The target is a PRC-barrel domain-containing protein from Eubacteriales.

Target sequence: MTRFSRLRQKEVVNIMDGARLGVVCDLVIDESCGKICAIVVPGQLRFSVFFKGERDTVIPWQNIRKIGEDVVLVEADIGGIPNYRD

Starting antibody Fv, numbered sequentially along each chain: VH: QVQLVQSGGGVVQPRRSLRLSCAASGFTFRKQGMHWVRQAPGKGLEWVAVIYRNGSTKYYADSVKGRFTVSRDNSKNTLYLQMNSLRAEDTSVYYCARFKVELDPDKKLSIYIATWGQGTLVTVSS VL: QPVLTQPPSASGSPGQRVTISCSGSSSNIGGDGVNWYQQLPGTAPKLLIYSNNKRPSGVPDRFSGSKSGTSASLAISGLQSEDEAVYYCAADDLSLNGYFVFGGGTKLTVL

Modelled complex:
Amino acid sequence: MTRFSRLRQKEVVNIMDGARLGVVCDLVIDESCGKICAIVVPGQLRFSVFFKGERDTVIPWQNIRKIGEDVVLVEADIGGIPNYRD
Amino acid sequence: QVQLVQSGGGVVQPRRSLRLSCAASGFTFRKQGMHWVRQAPGKGLEWVAVIYRNGSTKYYADSVKGRFTVSRDNSKNTLYLQMNSLRAEDTSVYYCARFKVELDPDKKLSIYIATWGQGTLVTVSS
Amino acid sequence: QPVLTQPPSASGSPGQRVTISCSGSSSNIGGDGVNWYQQLPGTAPKLLIYSNNKRPSGVPDRFSGSKSGTSASLAISGLQSEDEAVYYCAADDLSLNGYFVFGGGTKLTVL
């Protein structure tokens, strides 16, 4: 069991190749049933301030493989992760 | 069976270039991150570079940054290391490496090299 | 300078138990799993221990690993002459993107 405040402190790592995707910043929730559909990490914001317009990376909940103390391991195909907008 | 078969080494003069190859089999190469690790004669292991599966995300040790370029060709299941402006201190056996990611028993991140190539000697001498 | 600190050498007689220490920091051993590699003379390194204490298939159970805080230990019981090798500890470093750090290696001599 994990509170969102704790989840927001964890770094997301792609289990397939070890790539560090960023720290969890948001969730995608289905308002009709309260289900969590995805976690969100910012784009490459910690990489460069000049890329503030980069889209967030949305990782479907089903792609989470393990939640650790300091990391969330996900299986992500970086080129195929959909971007969610309102 | 997982294998990493290396080629491309040799003796080369300082300031010249050399390209190393690492052919992979027995796993889905395009889904894996890869490292290069080197070992100078009689010395310990030194990490050199990593390339992630997307091919564009790469990191280098400070000792080789700006001179070495790691690349991959997923259609040929092959990892490359282009070594430019070679120096005597680059003399080493170079290993390609496949790594895996999991959680350790304390639920901390664990990254380890599961498979090593056989090594390729590069000698930089006048 | 290796990021992780190991003694440069260790020795033991056949049948004895030997331990090899590895010391790091909170950004590597303290926050990440520790692994150990065995390098027999003239060969590539081989994975010996991963995720602190796990053995891959084919590694005898006389090899064991442990971790406490920012330190790790490799133990070899029932020492055999074929265990003469250099042993490296390693870990990912959380403070560095993509960096994988090694100890300086410990040369084990079987007497």

All structures and outcomes here are computed, and none has been confirmed by experiment.

The first mutant combines H:p.Arg53Lys, H:p.Val101Met and H:p.Glu102Val (H: and L: mark the binder's heavy and light chains; target residues have no prefix). In the starting design, our initial reference, H:Arg53 packs against Met16, hydrogen-bonds to Asp17 and Ala76, and forms a salt bridge with Asp77. H:Val101 rests on Ile15 and Leu73, and H:Glu102 grazes Leu73. With these replacements in place, the target is predicted to be engaged far worse than by the reference. No reliable bound structure emerges, and the blame cannot be divided among the three.

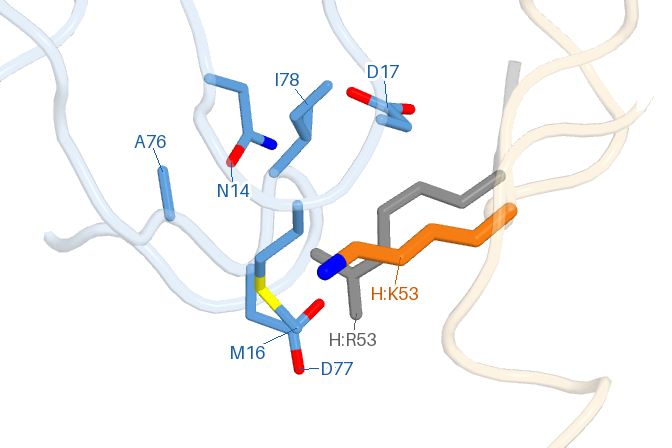
H:p.Arg53Lys overlaid on the reference pose, with the old side chain gray, the new one orange, and target residues including Met16, Asp17 and Asp77 blue. Here and below, any dashes link polar atoms that lie close in one sampled model; the text goes by what most predictions agree on, which may be fewer bonds.

Next is H:p.Asn54Asp, at a CDR-H2 residue that only brushes Ile78. Binding drops sharply, per the model. The mutant cannot be placed with confidence, so contacts offer no explanation, though a new negative charge may be unwelcome in a loop facing Asp17 and Asp77.

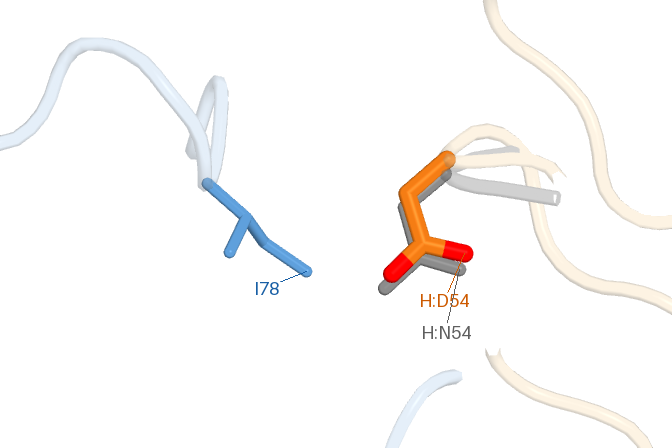
H:p.Asn54Asp overlaid on the reference pose, beside target Ile78.

H:p.Phe99Leu replaces a CDR-H3 ring that lies against Asp17. This mutant is predicted to associate less readily than the reference. Leucine makes no lasting target contact, and H:Arg53 loses its Met16 packing and Asp77 salt bridge. The ring probably fills space that helps seat the neighboring loop.

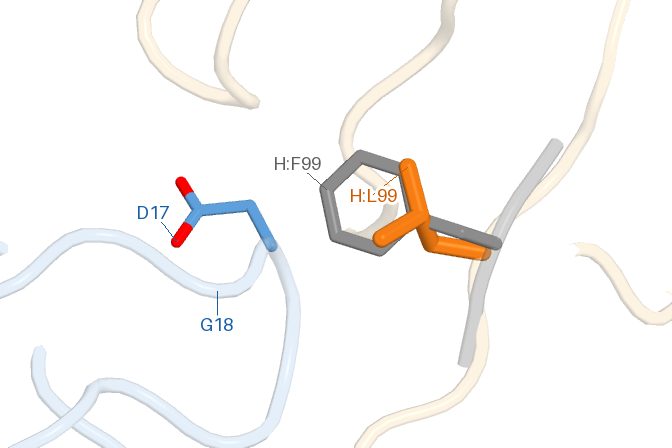
H:p.Phe99Leu with target Asp17 and Gly18.

H:p.Tyr52Phe, L:p.Asp92Thr and L:p.Leu96Arg come together. H:Tyr52 covers Asp17, Gly18 and Ala19, while L:Asp92 forms a salt bridge with Arg20, which L:Leu96 skims. The combination greatly decreases predicted affinity, and no dependable pose is found. Removing an acid and adding a base near Arg20 could be repulsive, but the missing tyrosine hydroxyl may also matter.

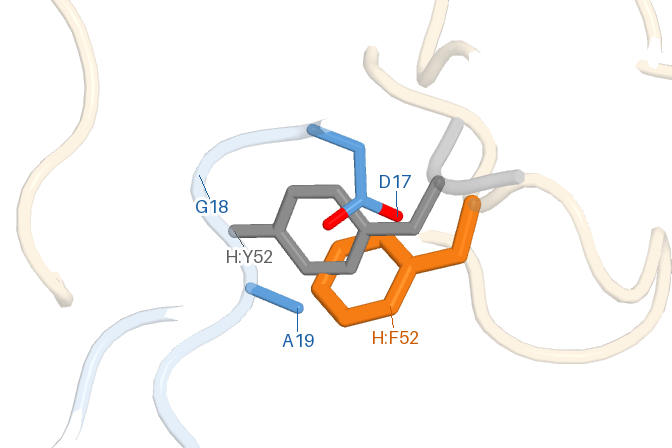
H:p.Tyr52Phe overlaid on the reference pose, with target Asp17, Gly18 and Ala19.

H:p.Arg53His changes only the CDR-H2 arginine that contacts Met16, Asp17, Ala76 and Asp77. The replacement is computed to be favorable for binding, and this mutant becomes the reference. Histidine gives up the Asp77 salt bridge and Ala76 bond, keeps the Met16 packing and its backbone bond to Asp17, and adds hydrogen bonds to Asp17 and the Ile78 backbone. Nearby, H:Lys31 now pairs with Glu75 and H:Gly33 bonds to the Met16 backbone, although some packing on Gly18 and Glu69 is lost. The compact ring likely lets CDR-H1 and CDR-H2 settle more snugly.

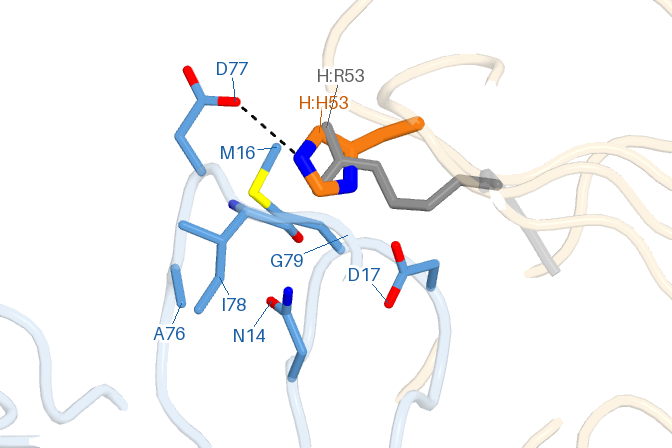
H:p.Arg53His among target Met16, Asp17, Asp77 and Ile78.

On that background come H:p.Gly33Pro, L:p.Leu94Phe and L:p.Asn97His. H:Gly33 makes the backbone bond to Met16, and both CDR-L3 residues lightly touch Arg20. With these in place, modelled engagement is far worse than for the reference, with no credible pose. Proline lacks an amide hydrogen and restricts the backbone, making it a plausible culprit, but it is not tested alone.

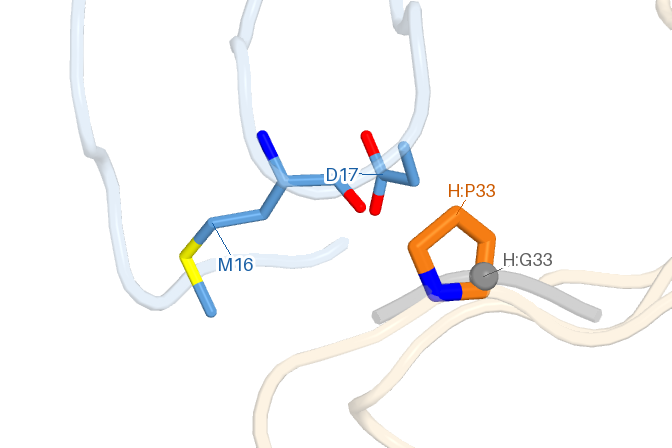
H:p.Gly33Pro overlaid on the reference pose, with target Met16 and Asp17.

Another mutant carries H:p.Gly33Leu, H:p.Tyr52Ile and H:p.His53Gln. Between them, the old residues hold Met16, Asp17, Ala19 and Ile78. Predicted binding falls steeply. The complex is too uncertain to read contacts from, but changing so much around Met16 and Asp17 may simply destroy the fit to that loop.

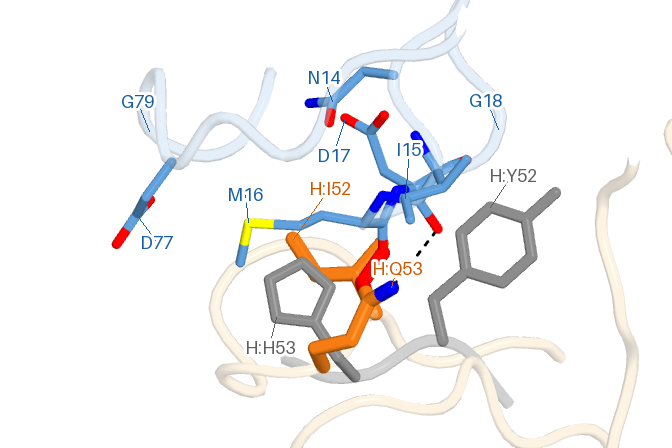
H:p.His53Gln and H:p.Tyr52Ile with target Met16, Asp17, Gly18 and Asp77.

H:p.Leu103His alters a CDR-H3 leucine lying across Lys66, Gly68 and Leu73. The mutant is expected to associate far less readily than the reference. Histidine keeps those neighbors and reaches Val71, but H:Val101 loses Leu73, H:Leu109 loses Val71, and H:His53 loses its Ile78 hydrogen bond. A polar ring seems a poor match for this largely hydrophobic strand surface.

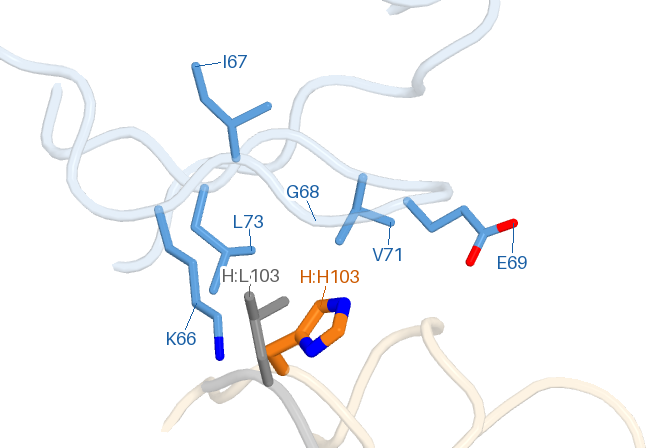
H:p.Leu103His with target Lys66, Gly68, Val71 and Leu73.

Now take H:p.Arg30Lys, H:p.Asn54Gln and H:p.Leu103Ile. H:Arg30 grazes Met16 and Asp77, H:Asn54 grazes Ile78 through Gly80, and H:Leu103 sits on Lys66, Gly68 and Leu73. Together they decrease predicted affinity. Lysine and glutamine remain peripheral and isoleucine adds Val71, yet the H:His53 bond to Ile78 disappears. Different branching at H:103 might shift the fit, though either companion could contribute.

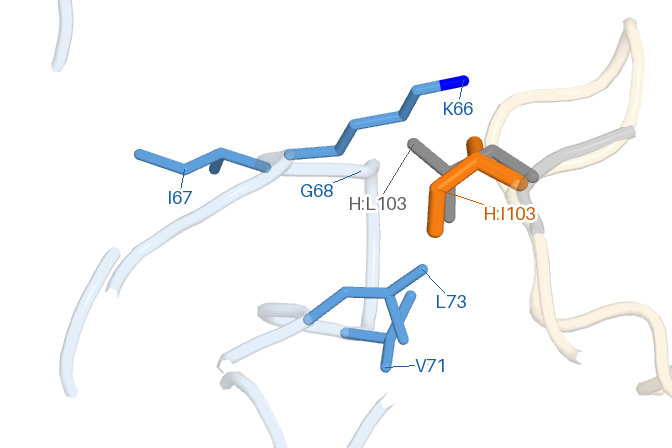
H:p.Leu103Ile with target Lys66, Gly68, Val71 and Leu73.

H:p.Leu109Tyr replaces the CDR-H3 leucine nestled against Val13 and Val71. It is predicted to be unfavorable for binding. Tyrosine keeps both valines and hydrogen-bonds to Arg20, and the binder gains contacts at Met16 and Asp17. However, H:His53 leaves Ile78 and H:Lys107 leaves Gly68, suggesting that the larger ring is accommodated at a cost elsewhere.

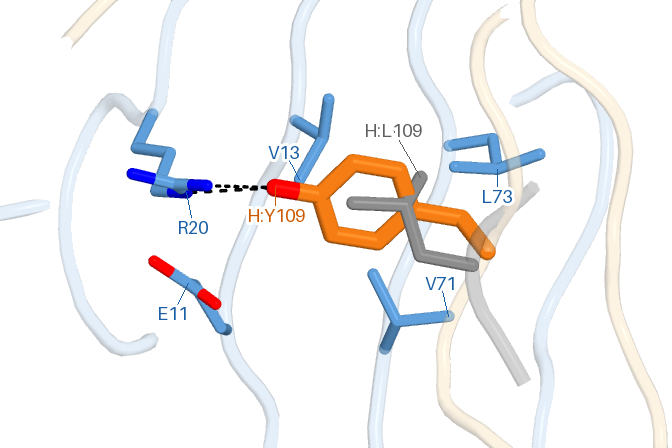
H:p.Leu109Tyr with target Val13, Arg20 and Val71.

H:p.Lys31Ser, H:p.Leu109Phe and L:p.Asp92Tyr follow. H:Lys31 lies on Met16 and pairs with Glu75, H:Leu109 contacts Val13 and Val71, and L:Asp92 pairs with Arg20. With this set in place, the target is engaged far worse in the prediction. Phenylalanine retains the valines, but both salt bridges vanish, along with hydrogen bonds to the Glu69 and Ile78 backbones. Lost charge pairing may compound the cost of a ring at H:109.

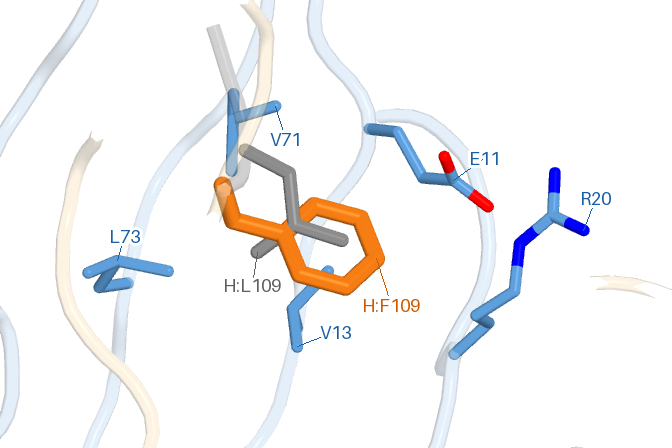
H:p.Leu109Phe with target Val13, Arg20 and Val71.

The next mutant has H:p.Arg30Lys, H:p.Leu103Trp and L:p.Asp92Asn. The old residues respectively brush Met16 and Asp77, cover Lys66, Gly68 and Leu73, and pair with Arg20. Binding drops, per the model. Tryptophan spreads onto Glu69 and Val71 and hydrogen-bonds to Asp70, while asparagine holds Arg20 by a hydrogen bond only. H:His53 loses Ile78 and H:Lys107 loses Gly68. Either the added bulk or the missing charge could be responsible.

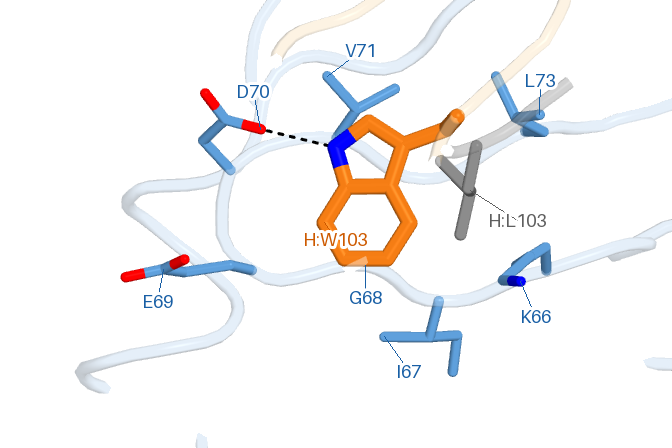
H:p.Leu103Trp with target Lys66, Glu69, Asp70, Val71 and Leu73.

H:p.Tyr52Gly removes the ring lying over Asp17 and Ala19. This mutant is modelled to associate much less readily than the reference. Glycine scarcely reaches Asp17, and neighboring H:His53 lets go of Ile78. The tyrosine probably both supplies contact surface and braces CDR-H2, which flexible glycine cannot do.

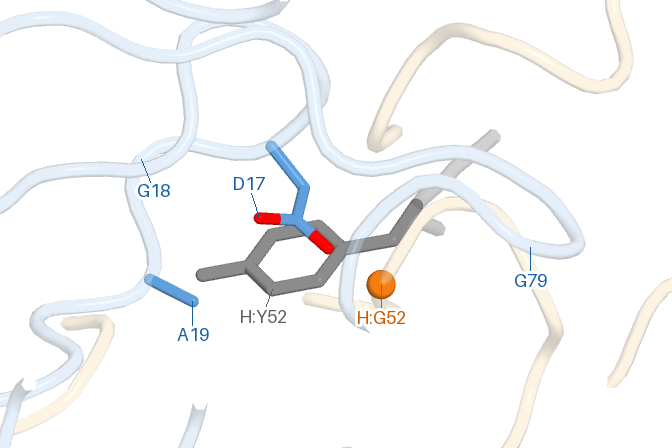
H:p.Tyr52Gly with target Asp17, Gly18 and Ala19.

H:p.Tyr52Arg comes with H:p.Thr57Lys and L:p.Leu94Phe. The tyrosine covers Asp17 and Ala19, H:Thr57 has no consistent target contact, and L:Leu94 skims Arg20. These changes strongly decrease computed affinity. Arginine keeps the tyrosine's neighbors and forms a salt bridge with Asp17, phenylalanine leans on Arg20, and lysine finds no partner. Meanwhile H:His53 loses Ile78 and its backbone bond to Asp17, so the new salt bridge may come at the expense of a better arrangement.

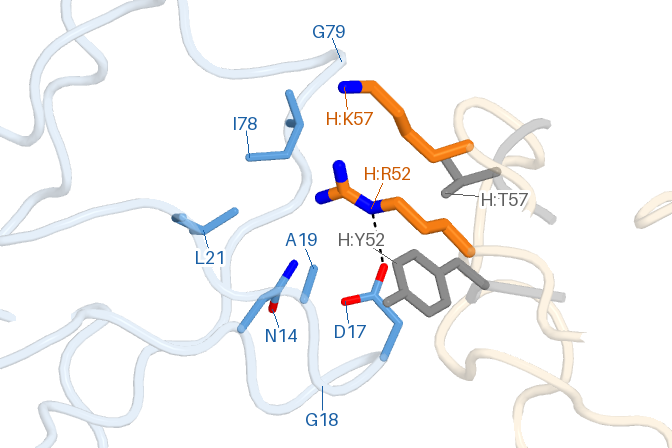
H:p.Tyr52Arg and H:p.Thr57Lys with target Asp17, Ala19 and Ile78.

Consider H:p.Arg30Ser, H:p.Tyr52Gly and H:p.Glu102Asp. H:Arg30 grazes Met16 and Asp77, H:Tyr52 covers Asp17 and Ala19, and H:Glu102 just reaches Leu73. The set is unfavorable for predicted binding. Serine and glycine make only glancing contact, and H:His53 loses hydrogen bonds, but H:Asp102 gains a salt bridge with Lys66. The drop is milder than with H:p.Tyr52Gly alone, perhaps because of that bridge, although the serine cannot be ruled out.

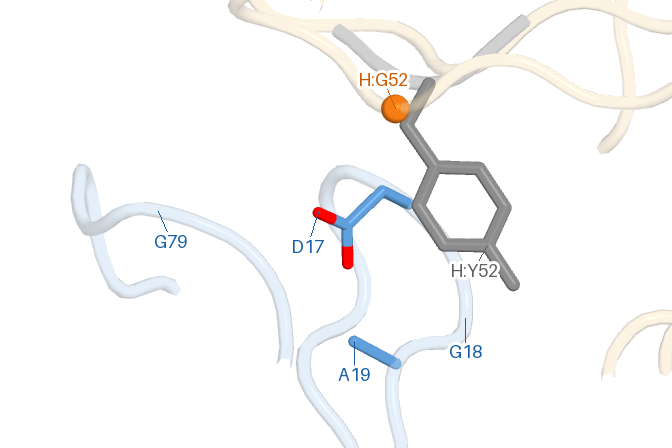
H:p.Tyr52Gly with target Asp17, Gly18, Ala19 and Gly79.

H:p.Lys31Arg swaps the CDR-H1 lysine that rests on Met16 and pairs with Glu75. With it in place, the target is predicted to be engaged about as well as by the reference, which stays unchanged. Arginine reproduces both interactions, so either long, positive side chain appears to serve.

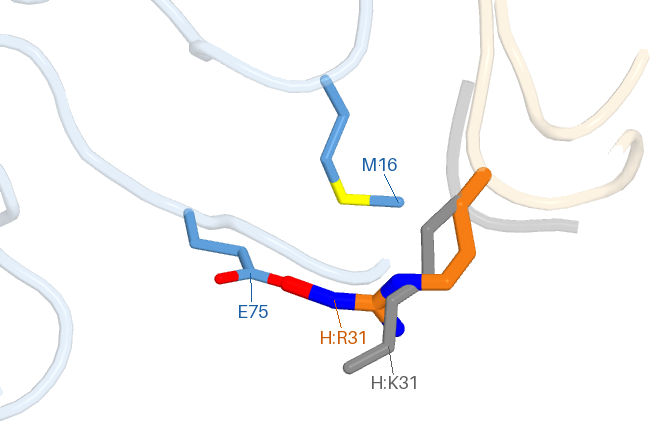
H:p.Lys31Arg with target Met16 and Glu75.

H:p.Glu102Asp, H:p.Lys107Arg and L:p.Leu96Ile are tried together. H:Glu102 grazes Leu73, H:Lys107 lies on Gly68 and bonds backbone to backbone with Glu69, and L:Leu96 has no stable contact. Binding rises, per the model, and this mutant becomes the reference. H:Asp102 pairs with Lys66. H:Arg107 keeps the lysine's contacts and adds a Glu69 salt bridge and a hydrogen bond to the Ile67 backbone, while L:Ile96 still has no steady partner. The new polar contacts likely outweigh the arginine's closeness to positive Lys10 and the loss of Val13 packing by H:Leu109, though no single replacement can be credited.

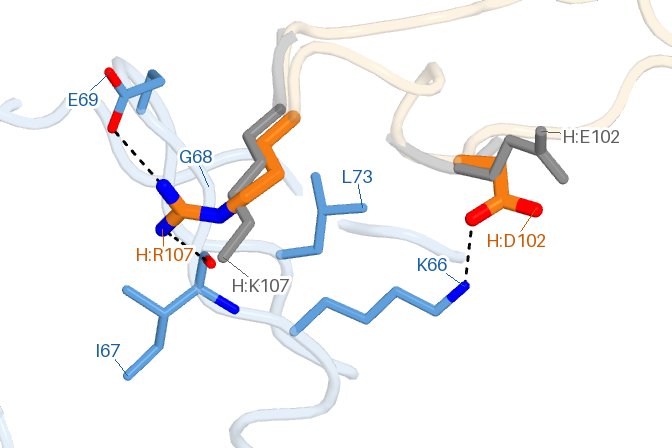
H:p.Lys107Arg and H:p.Glu102Asp with target Lys66, Ile67, Gly68 and Glu69.

From there come H:p.Lys31Arg, H:p.Tyr52Gly and L:p.Leu94Asn. H:Lys31 contacts Met16 and Glu75, H:Tyr52 covers Asp17 and Ala19, and L:Leu94 now holds Arg20 by packing and a backbone hydrogen bond. The mutant is predicted to associate less readily than the reference. Arginine preserves its contacts, while asparagine keeps only the packing. L:Asp32 pairs with Arg20 and H:Leu109 regains Val13, but glycine hardly meets Asp17 and H:His53 loses its hold on that residue. The missing tyrosine is the likeliest cause, given its effect alone.

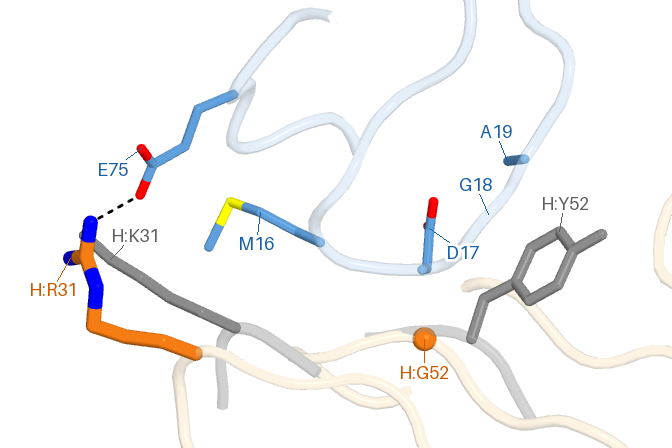
H:p.Lys31Arg and H:p.Tyr52Gly with target Met16, Asp17, Ala19 and Glu75.

The best design overall carries H:p.Arg53His, H:p.Glu102Asp, H:p.Lys107Arg and L:p.Leu96Ile. It is predicted to bind far better than the starting Fv, with moderate confidence in the modelled interface.

Final sequence: VH: QVQLVQSGGGVVQPRRSLRLSCAASGFTFRKQGMHWVRQAPGKGLEWVAVIYHNGSTKYYADSVKGRFTVSRDNSKNTLYLQMNSLRAEDTSVYYCARFKVDLDPDRKLSIYIATWGQGTLVTVSS VL: QPVLTQPPSASGSPGQRVTISCSGSSSNIGGDGVNWYQQLPGTAPKLLIYSNNKRPSGVPDRFSGSKSGTSASLAISGLQSEDEAVYYCAADDLSINGYFVFGGGTKLTVL

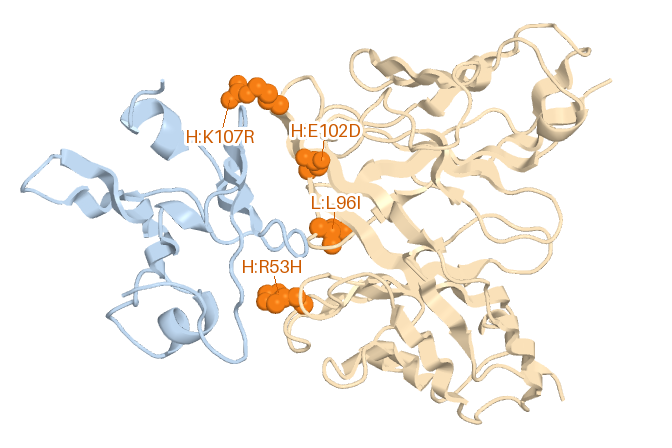
The whole final complex, with the target pale blue, the binder pale orange, and side chains that differ from the start as orange spheres.

For this target, the predictions favor a close fit around the Met16 and Asp17 loop. That means aromatic rings at H:52 and H:99, glycine at H:33 for a backbone bond to Met16, and a compact hydrogen-bonding histidine at H:53 that links Asp17 to Ile78. Many mutants with weaker predicted binding lose that Ile78 bond, even when the replacement lies in another loop.

On the strand surface around Val71 and Leu73, the models prefer modest aliphatic side chains, as in H:Val101, H:Leu103 and H:Leu109. Around these patches they favor matched charges: lysine or arginine at H:31 for Glu75 and aspartate at L:92 for Arg20, plus H:Asp102 for Lys66 and H:Arg107 for Glu69, whose benefit is seen only in combination. H:Arg30 also pairs with Asp77 in the final model.

The predictions argue against stripping the rings at H:52 or H:99, putting rings at H:103 or H:109, and adding an acid at H:54. Less directly, they warn against replacing H:Gly33 or neutralizing L:Asp92. Above all, they favor new contacts that leave the existing fit intact, since several mutants gain a local interaction and still lose predicted affinity.